Student: How does a small helical protein grip a site made of glycine-rich loops, basic side chains and a few hydrophobic patches? The target is the ADP-ribose glycohydrolase OARD1: MAGSPNEDSEGSRITYVKGDLFACPQTDSLVHCISEDCRMGAGIAVLFKKKFGGVQELLNQQKKSGEVAVLKRDGRYIYYLITKKRASHKPTYENLRKSLEAMKSHCLKNGVTDLSMPRIGCGLDRLQWENVSAIIEEVFEATDIRITVYTL

The starting minibinder, of 89 residues, is: MILTAEEVEELLKRLLERVGIPVNERMFRQFFDDFREEYSDYDLNNEEQLLRFAAEFFAEFFEDLAYRGEYPSSEQYERLVALFEEEIQ

Computed backbone of the complex, before any changes:
């Protein structure tokens, strides 16, 4: 008779929550997409800037599309995926995947187990989230990292 | 043509409404003020820079709408940029 596999595995599974991203558990690391110029000019980006600061610290990291810039705040990390050159540019799925891989590597090295994020990427194309979420699932598949996506 | 910052703000708002995106006046004013401060290095008297300012404004505005659960189309975005370009020429 076949034995049952252990069903307690925790992988990168996306949970969706309707609510304020910044009400997530204070132990969760946060994720946001920005452009190479690190501008956080409006909307949710300005909330990241007001809460965590560090714009010059991010600029000093000199990250390019496909990389990740990181701040450490209050015992957790704030990940800024660099996916495009300017806000008006469309990110590429390849650069998004590269940024997510870099973030995963940092999470594993630093013991991050929980990530909270908005629907990352530009909202200019509705099919983009379906593709983005698929990439997130693939990148984090072999990890125990939990991912929560917030929308208001 | 030379537009004041206030005229740019009004044009951006008018175009959003023209493509069917309703605008809350108080939220829009705050959004524009935050954006203008962040992008204060753009020369709004330079037509190329003004167009880029508007394109980036609409992109960030659309990202904020998506976080709030509203999903405008890329067709609306492209139309906004085209209409803005027409208005400033």
């Amino acid at each position: 008779m076949a034995g049952s596999p252990n069903e307690d595995s925790e992988g990168s599974r996306i949970t969706y929550v309707k609510g304020d991203l910044f009400a997530c558990p204070q132990t969760d690391s946060l994720v946001h997409c920005i452009s190479e110029d690190c501008r956080m000019g409006a909307g949710i980006a300005v909330l990241f800037k007001k809460k965590f600061g560090g714009v010059q610290e991010l600029l000093n990291q000199q990250k390019k599309s496909g990389e990740v810039a990181v701040l450490k705040r209050d015992g957790r990390y704030i990940y800024y995926l660099i996916t495009k050159k300017r806000a008006s540019h469309k990110p590429t799925y390849e650069n998004l995947r590269k940024s997510l891989e870099a973030m995963k590597s940092h999470c594993l090295k630093n013991g991050v187990t929980d990530l909270s994020m908005p629907r990352i990427g530009c909202g200019l194309d509705r099919l983009q989230w379906e593709n983005v979420s698929a990439i997130i699932e693939e990148v984090f598949e072999a990890t125990d990292i939990r991912i929560t996506v917030y929308t208001l | 043509m030379i537009l004041t910052a206030e005229e740019v703000e009004e044009l951006l708002k008018r175009l959003l409404e023209r493509v069917g995106i309703p605008v809350n006046e108080r939220m829009f004013r705050q959004f524009f003020d935050d954006f203008r401060e962040e992008y204060s290095d753009y020369d709004l008297n330079n037509e190329e820079q003004l167009l880029r300012f508007a394109a980036e404004f609409f992109a960030e505005f659309f990202e904020d709408l998506a976080y709030r659960g509203e999903y405008p189309s890329s067709e609306q975005y492209e139309r906004l940029v085209a209409l803005f370009e027409e208005e400033i020429q």

Tutor: Glycine offers only backbone, so shape and hydrogen bonding need as much thought as charge. Every structure and outcome here is computed, not measured. Each step mutates the best binder so far, the working design, and is compared with it. Mutated residues are the binder's; the partners they touch are the target's.

Student: E38, in helix 2, lies against target R39, M40 and G41 and forms a salt bridge with K49, while A66 grazes G123. What's the binding outcome of E38→R + A66→L?

Tutor: A large predicted reduction, with no reliable placement of the binder. Arginine may be repelled by target R39 and K49, though the leucine could also contribute.

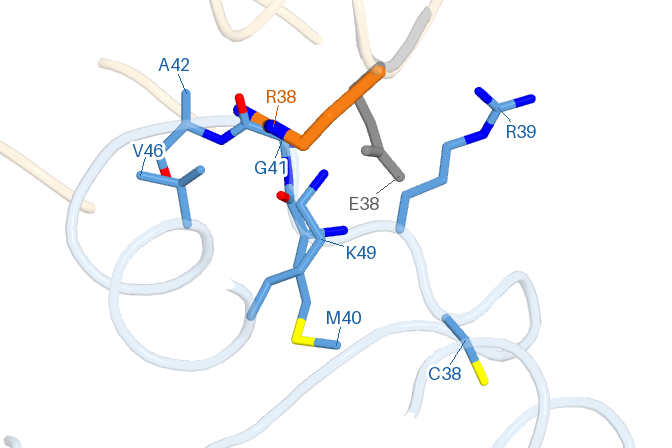
E38→R near target R39, M40, G41 and K49, with the old side chain gray, the new one orange and target residues blue. These views use one predicted model apiece and draw its polar contacts as dashes; only those that persist from model to model count as bonds in the text.

Student: Y67, in helix 3, nestles among target L21, I44, P118 and L152, hydrogen bonding to the L21 backbone. D64 touches G43, Y77 rests on L124, and P72 brushes it. Would D64→S + Y67→M + P72→M + Y77→H leave binding unaffected?

Tutor: No, predicted binding drops sharply. M72 gains a backbone bond to target D125, but S64 loosens and M67 keeps only L152. Emptying the tyrosine's niche is a plausible cause.

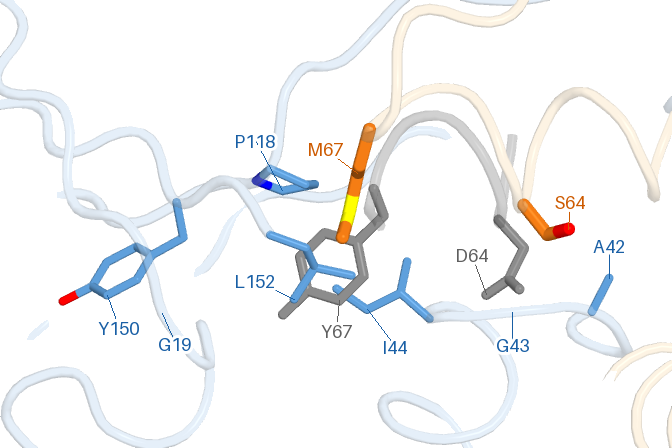
Y67→M + D64→S near target G43, I44, P118 and L152.

Student: R52 sits against target R86, a like charge, while E56 pairs with R86 and touches A87 and S88. What would you expect from R52→Y + E56→D?

Tutor: Probably weaker binding. D56 keeps the salt bridge and bonds to S88, but Y52 makes no lasting contact. Lost packing may outweigh the relief from repulsion.

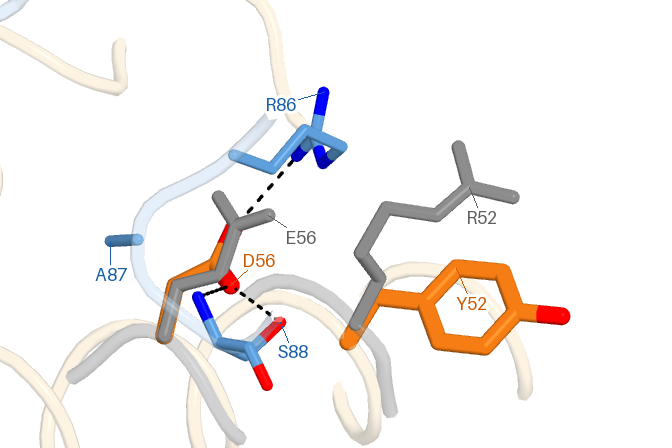
R52→Y + E56→D beside target R86, A87 and S88.

Student: Y71, in a loop, leans on target R119, R68 skims L152, and E63 and S73 lack steady partners. How would E63→S + R68→D + Y71→H + S73→N change the interaction?

Tutor: It is predicted to weaken. H71 scarcely reaches R119, and binder E60 loses its bond to the A42 backbone. New contacts elsewhere apparently fail to compensate.

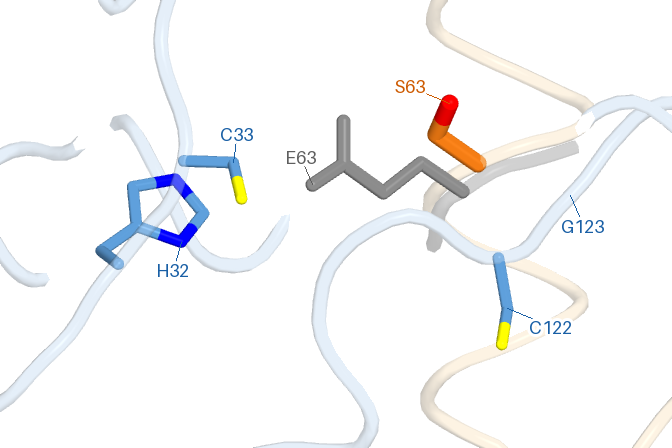
E63→S near target C122 and G123.

Student: F62 rests on target L124, and Y67 fills its niche by L21. What's the outcome of F62→K + Y67→M?

Tutor: A large reduction in predicted binding, and no trustworthy pose. Removing two aromatic contacts while setting a charge beside leucine probably costs too much.

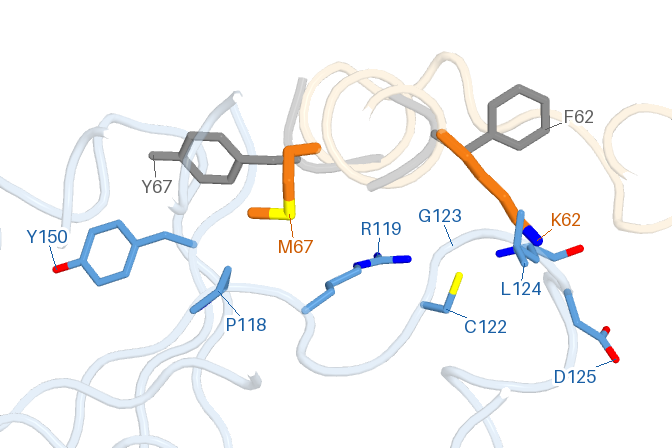
F62→K + Y67→M near target P118, L124 and Y150.

Student: A66, in helix 3, only grazes target G123, and E78, in helix 4, has no steady partner. Is it true that A66→N + E78→D leaves binding unaffected?

Tutor: No, predicted binding rises, and this becomes the working design. N66 bonds to the R119 backbone and lies against C122, while D78 just reaches R126. An amide plausibly suits this loop's exposed backbone, although the two mutations aren't separated.

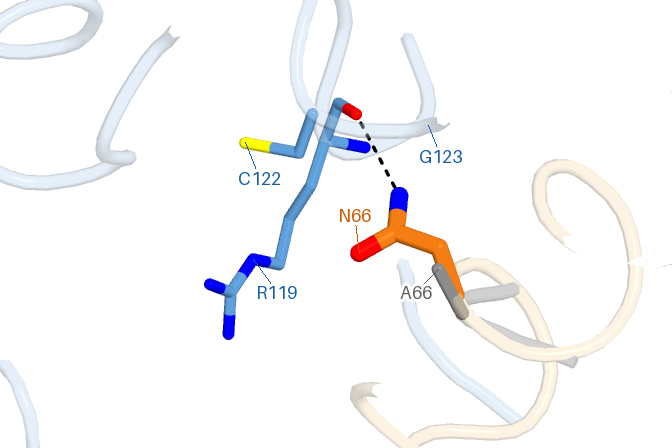
A66→N beside target R119, C122 and G123.

Student: F35 now only brushes target G41 and A42, as A55 does S88. What should F35→M + A55→K do to binding?

Tutor: Probably strengthen it, the predictions say, so both are kept. M35 settles onto G41 and A42, perhaps because a flexible chain follows the loop better than a ring. K55 stays marginal, but binder E56 gains bonds to the A87 and S88 backbone.

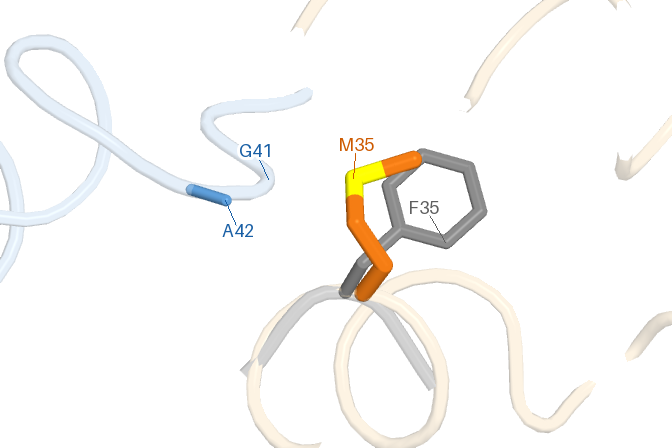
F35→M beside target G41 and A42.

Student: With M35 on that loop and K55 skimming target S88, how would M35→F + K55→R change the interaction?

Tutor: The modelled interaction weakens. Phenylalanine again hardly meets the loop, binder E60 loses a bond to G41, and E63 loses a salt bridge with K84. This supports methionine, with the caveat that position 55 changes too.

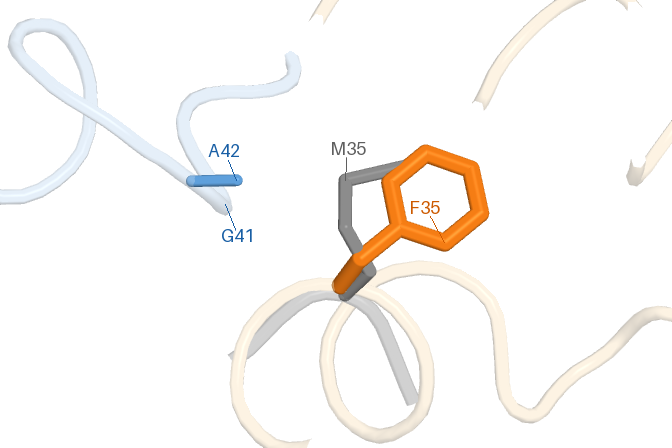
M35→F beside target G41 and A42.

Student: N45 has no steady partner, while N66 makes several hydrogen bonds with target R119 and touches C122 and G123. What's the outcome of N45→S + N66→S?

Tutor: No meaningful shift is predicted, so the working design stays. S66 retains C122 and a bond from its own backbone to R119, which may suffice here.

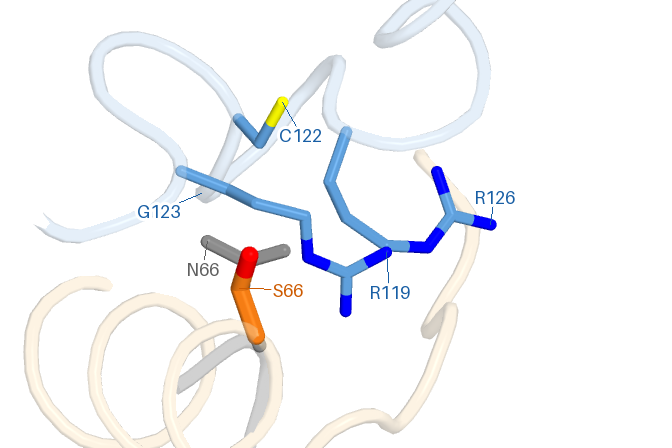
N66→S near target R119, C122 and G123.

Student: M35 covers target G41 and A42, and S74 grazes D125. Would M35→H + S74→F leave binding unaffected?

Tutor: No, computed binding falls steeply, and the pose becomes uncertain. Histidine may fit the loop poorly, or phenylalanine may crowd the contact at helix 4.

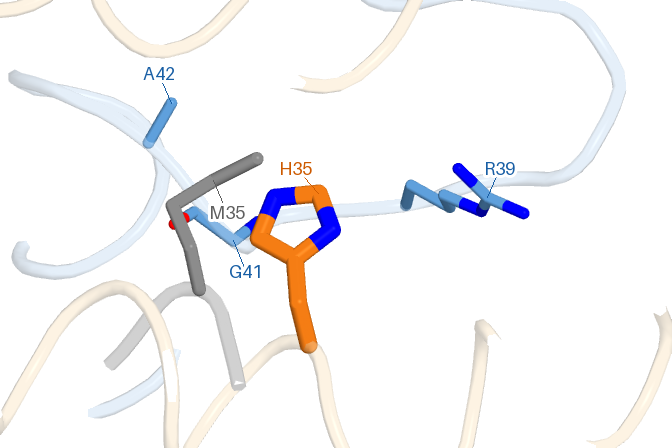
M35→H near target R39, G41 and A42.

Student: F31 lies over target A42 and G43, and E38 bonds to K49 and the M40 backbone. What do you expect from F31→L + E38→V?

Tutor: Probably much weaker binding, as no dependable complex is predicted. Valine cannot make glutamate's side-chain bonds, and leucine may cover the loop less well.

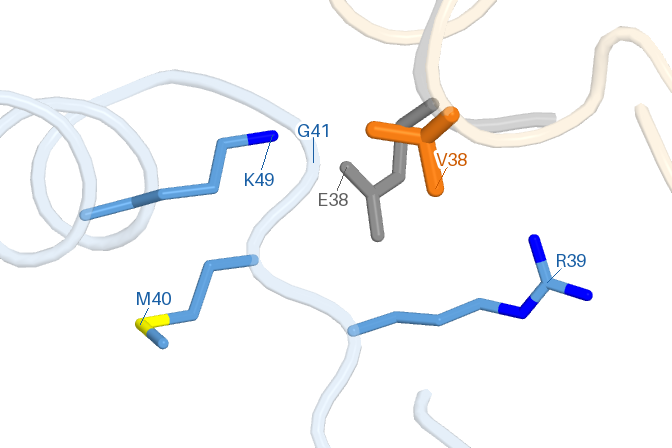
E38→V near target R39, M40, G41 and K49.

Student: E56 hydrogen bonds to target A87 and S88, and Y67 to L21 and L152. How would E56→Y + Y67→V change the interaction?

Tutor: It is predicted to weaken greatly, leaving no clear docking. Helix 3 probably loses two anchors at once, the carboxylate and the long aromatic side chain.

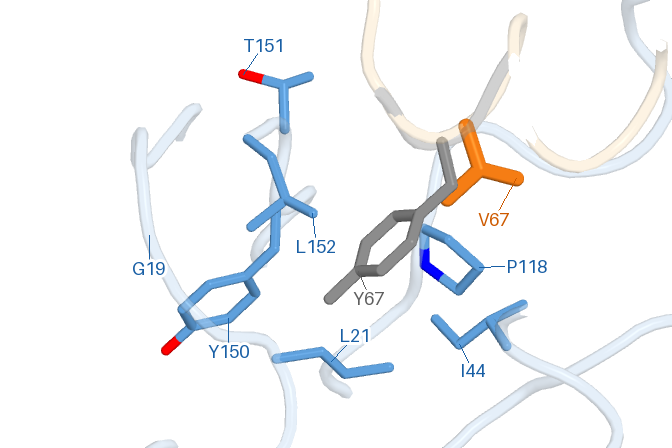
Y67→V near target L21, I44, Y150 and L152.

Student: E38 pairs with target K49, Y42 bonds to R86, R52 now just skims R86, and E47 has no steady partner. What's the outcome of E38→S + Y42→V + E47→P + R52→Y?

Tutor: A predicted improvement, and all four carry forward. S38 bonds to K49 and the G41 backbone, Y52 lies against R86 as V42 lets it go, and P47 stays uninvolved. Binder D34 gains a salt bridge with K50. Serine may preserve the polar fit with less bulk, but no single mutation earns the credit; Y52 also appeared in an earlier loss.

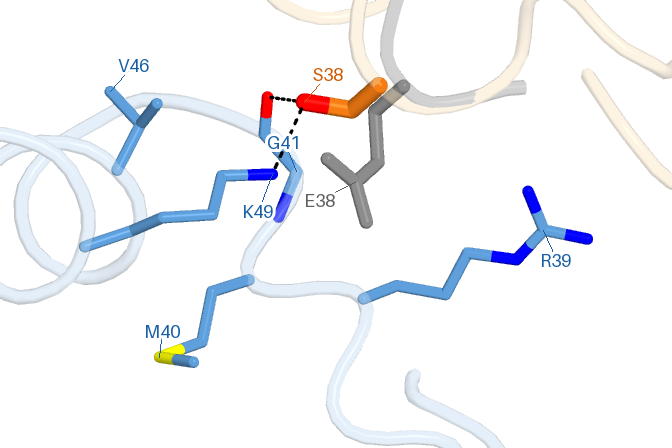
E38→S near target R39, G41 and K49.

Student: E56 still bonds to target A87 and S88, though close to the acidic D37, and R68 rests on L152. Is binding unaffected by E56→M + R68→N?

Tutor: No, it is predicted to drop heavily, without a credible pose. Methionine removes the repulsion but also the hydrogen bonds, which may matter more. Shortening R68 could add to the loss.

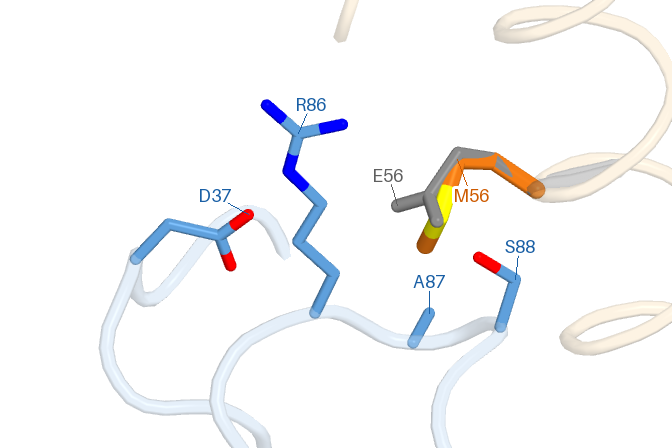
E56→M near target D37, R86, A87 and S88.

Student: S38 bonds to target G41 and K49, Y67 to L21, and Y71 to R119, while F62 touches L124. What would S38→L + F62→L + Y67→F + Y71→W do?

Tutor: Probably weaken binding, and the modelled pose shifts. L62 keeps L124, but L38 loses the G41 and K49 bonds and W71 leaves R119. F67 moves to G43, I44 and L47, suggesting that the tyrosine hydroxyl helps position the ring.

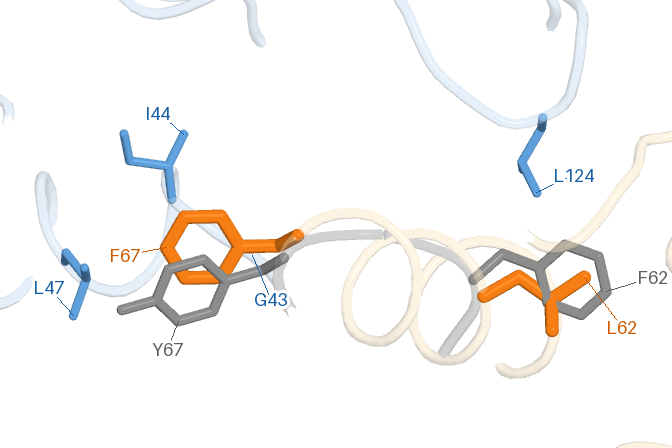
Y67→F + F62→L near target G43, I44, L47 and L124.

Student: F31 covers target A42 and G43, and K55 brushes S88. How would F31→V + K55→R change the interaction?

Tutor: It is expected to weaken. V31 hardly reaches A42, and binder D64 loses a bond to the I44 backbone. Valine seems too short, though R55, still marginal, has now accompanied two losses.

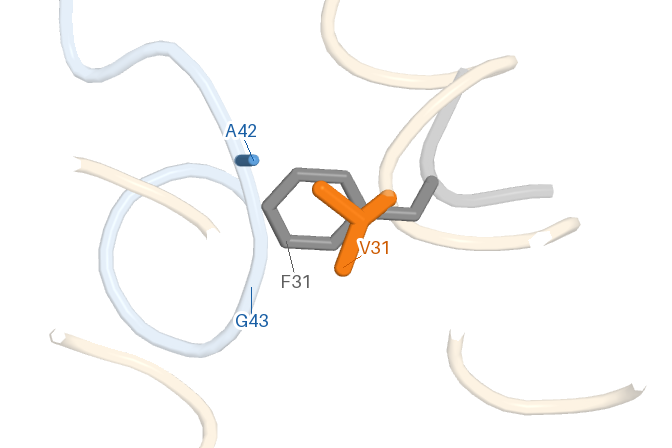
F31→V beside target A42 and G43.

Student: Y39 leans on target R39 and R68 on L152, while G69 grazes R119 and Y71 bonds to it. What's the outcome of Y39→D + R68→M + G69→W + Y71→D?

Tutor: A large predicted reduction, with no settled pose. Aspartates may not replace rings lying along arginines, despite the opposite charge, and tryptophan may strain the binder's loop.

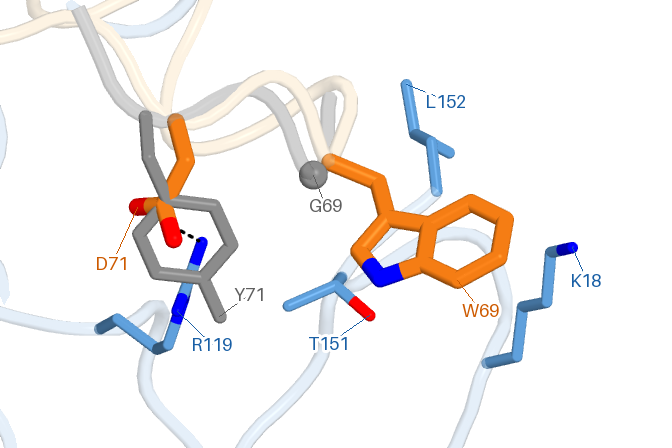
G69→W + Y71→D near target K18, R119, T151 and L152.

Student: N66 bonds to target R119, and S74 now touches R126. Would N66→S + S74→A leave binding unaffected?

Tutor: No, predicted binding drops. A74 keeps R126, but S66 holds only C122, and binder E63 loses its salt bridge with K84. The earlier, tolerated serine kept a backbone bond to R119, which may explain the difference, though A74 could share the blame.

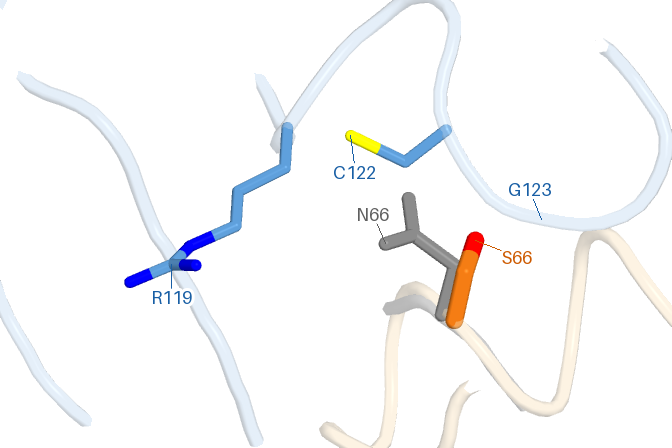
N66→S beside target R119, C122 and G123.

Student: Which design comes out best, and what does this target want?

Tutor: The best carries F35→M + E38→S + Y42→V + E47→P + R52→Y + A55→K + A66→N + E78→D. It is predicted to bind far better than the start, with a confidently modelled interface: MILTAEEVEELLKRLLERVGIPVNERMFRQFFDDMRESYSDVDLNNPEQLLYFAKEFFAEFFEDLNYRGEYPSSEQYDRLVALFEEEIQ

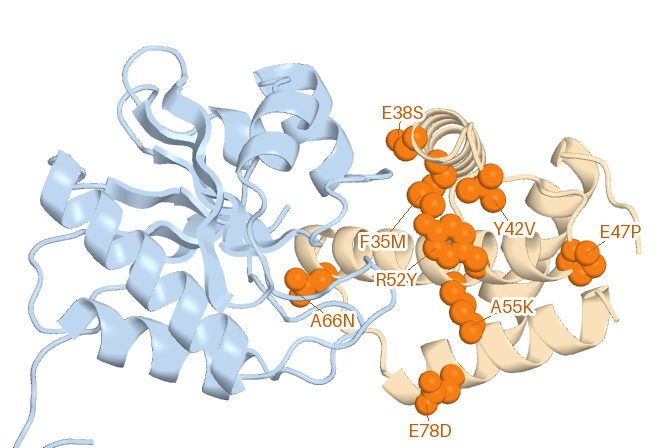
The whole final complex, with the target pale blue, the binder pale orange and side chains that differ from the start as orange spheres.

Tutor: On binder helix 2, the predictions favor close cover of the target's G41 to G43 loop: a broad ring at 31, flexible methionine at 35, and serine or glutamate at 38 to engage target K49. On helix 3, they favor glutamate at 56 for target A87 and S88, a hydrophobic residue at 62 for L124, asparagine at 66 for R119, and tyrosine at 67 for the niche by L21 and L152. Binder tyrosines 39 and 71 lie along target arginines.

They disfavor basic or aliphatic residues at 38, losing the carboxylate at 56, and trading interface rings for small or charged side chains. Since the mutations come in groups, these preferences are inferences, but together they point to a binder that hydrogen bonds to the target's exposed backbone while keeping its aromatic packing.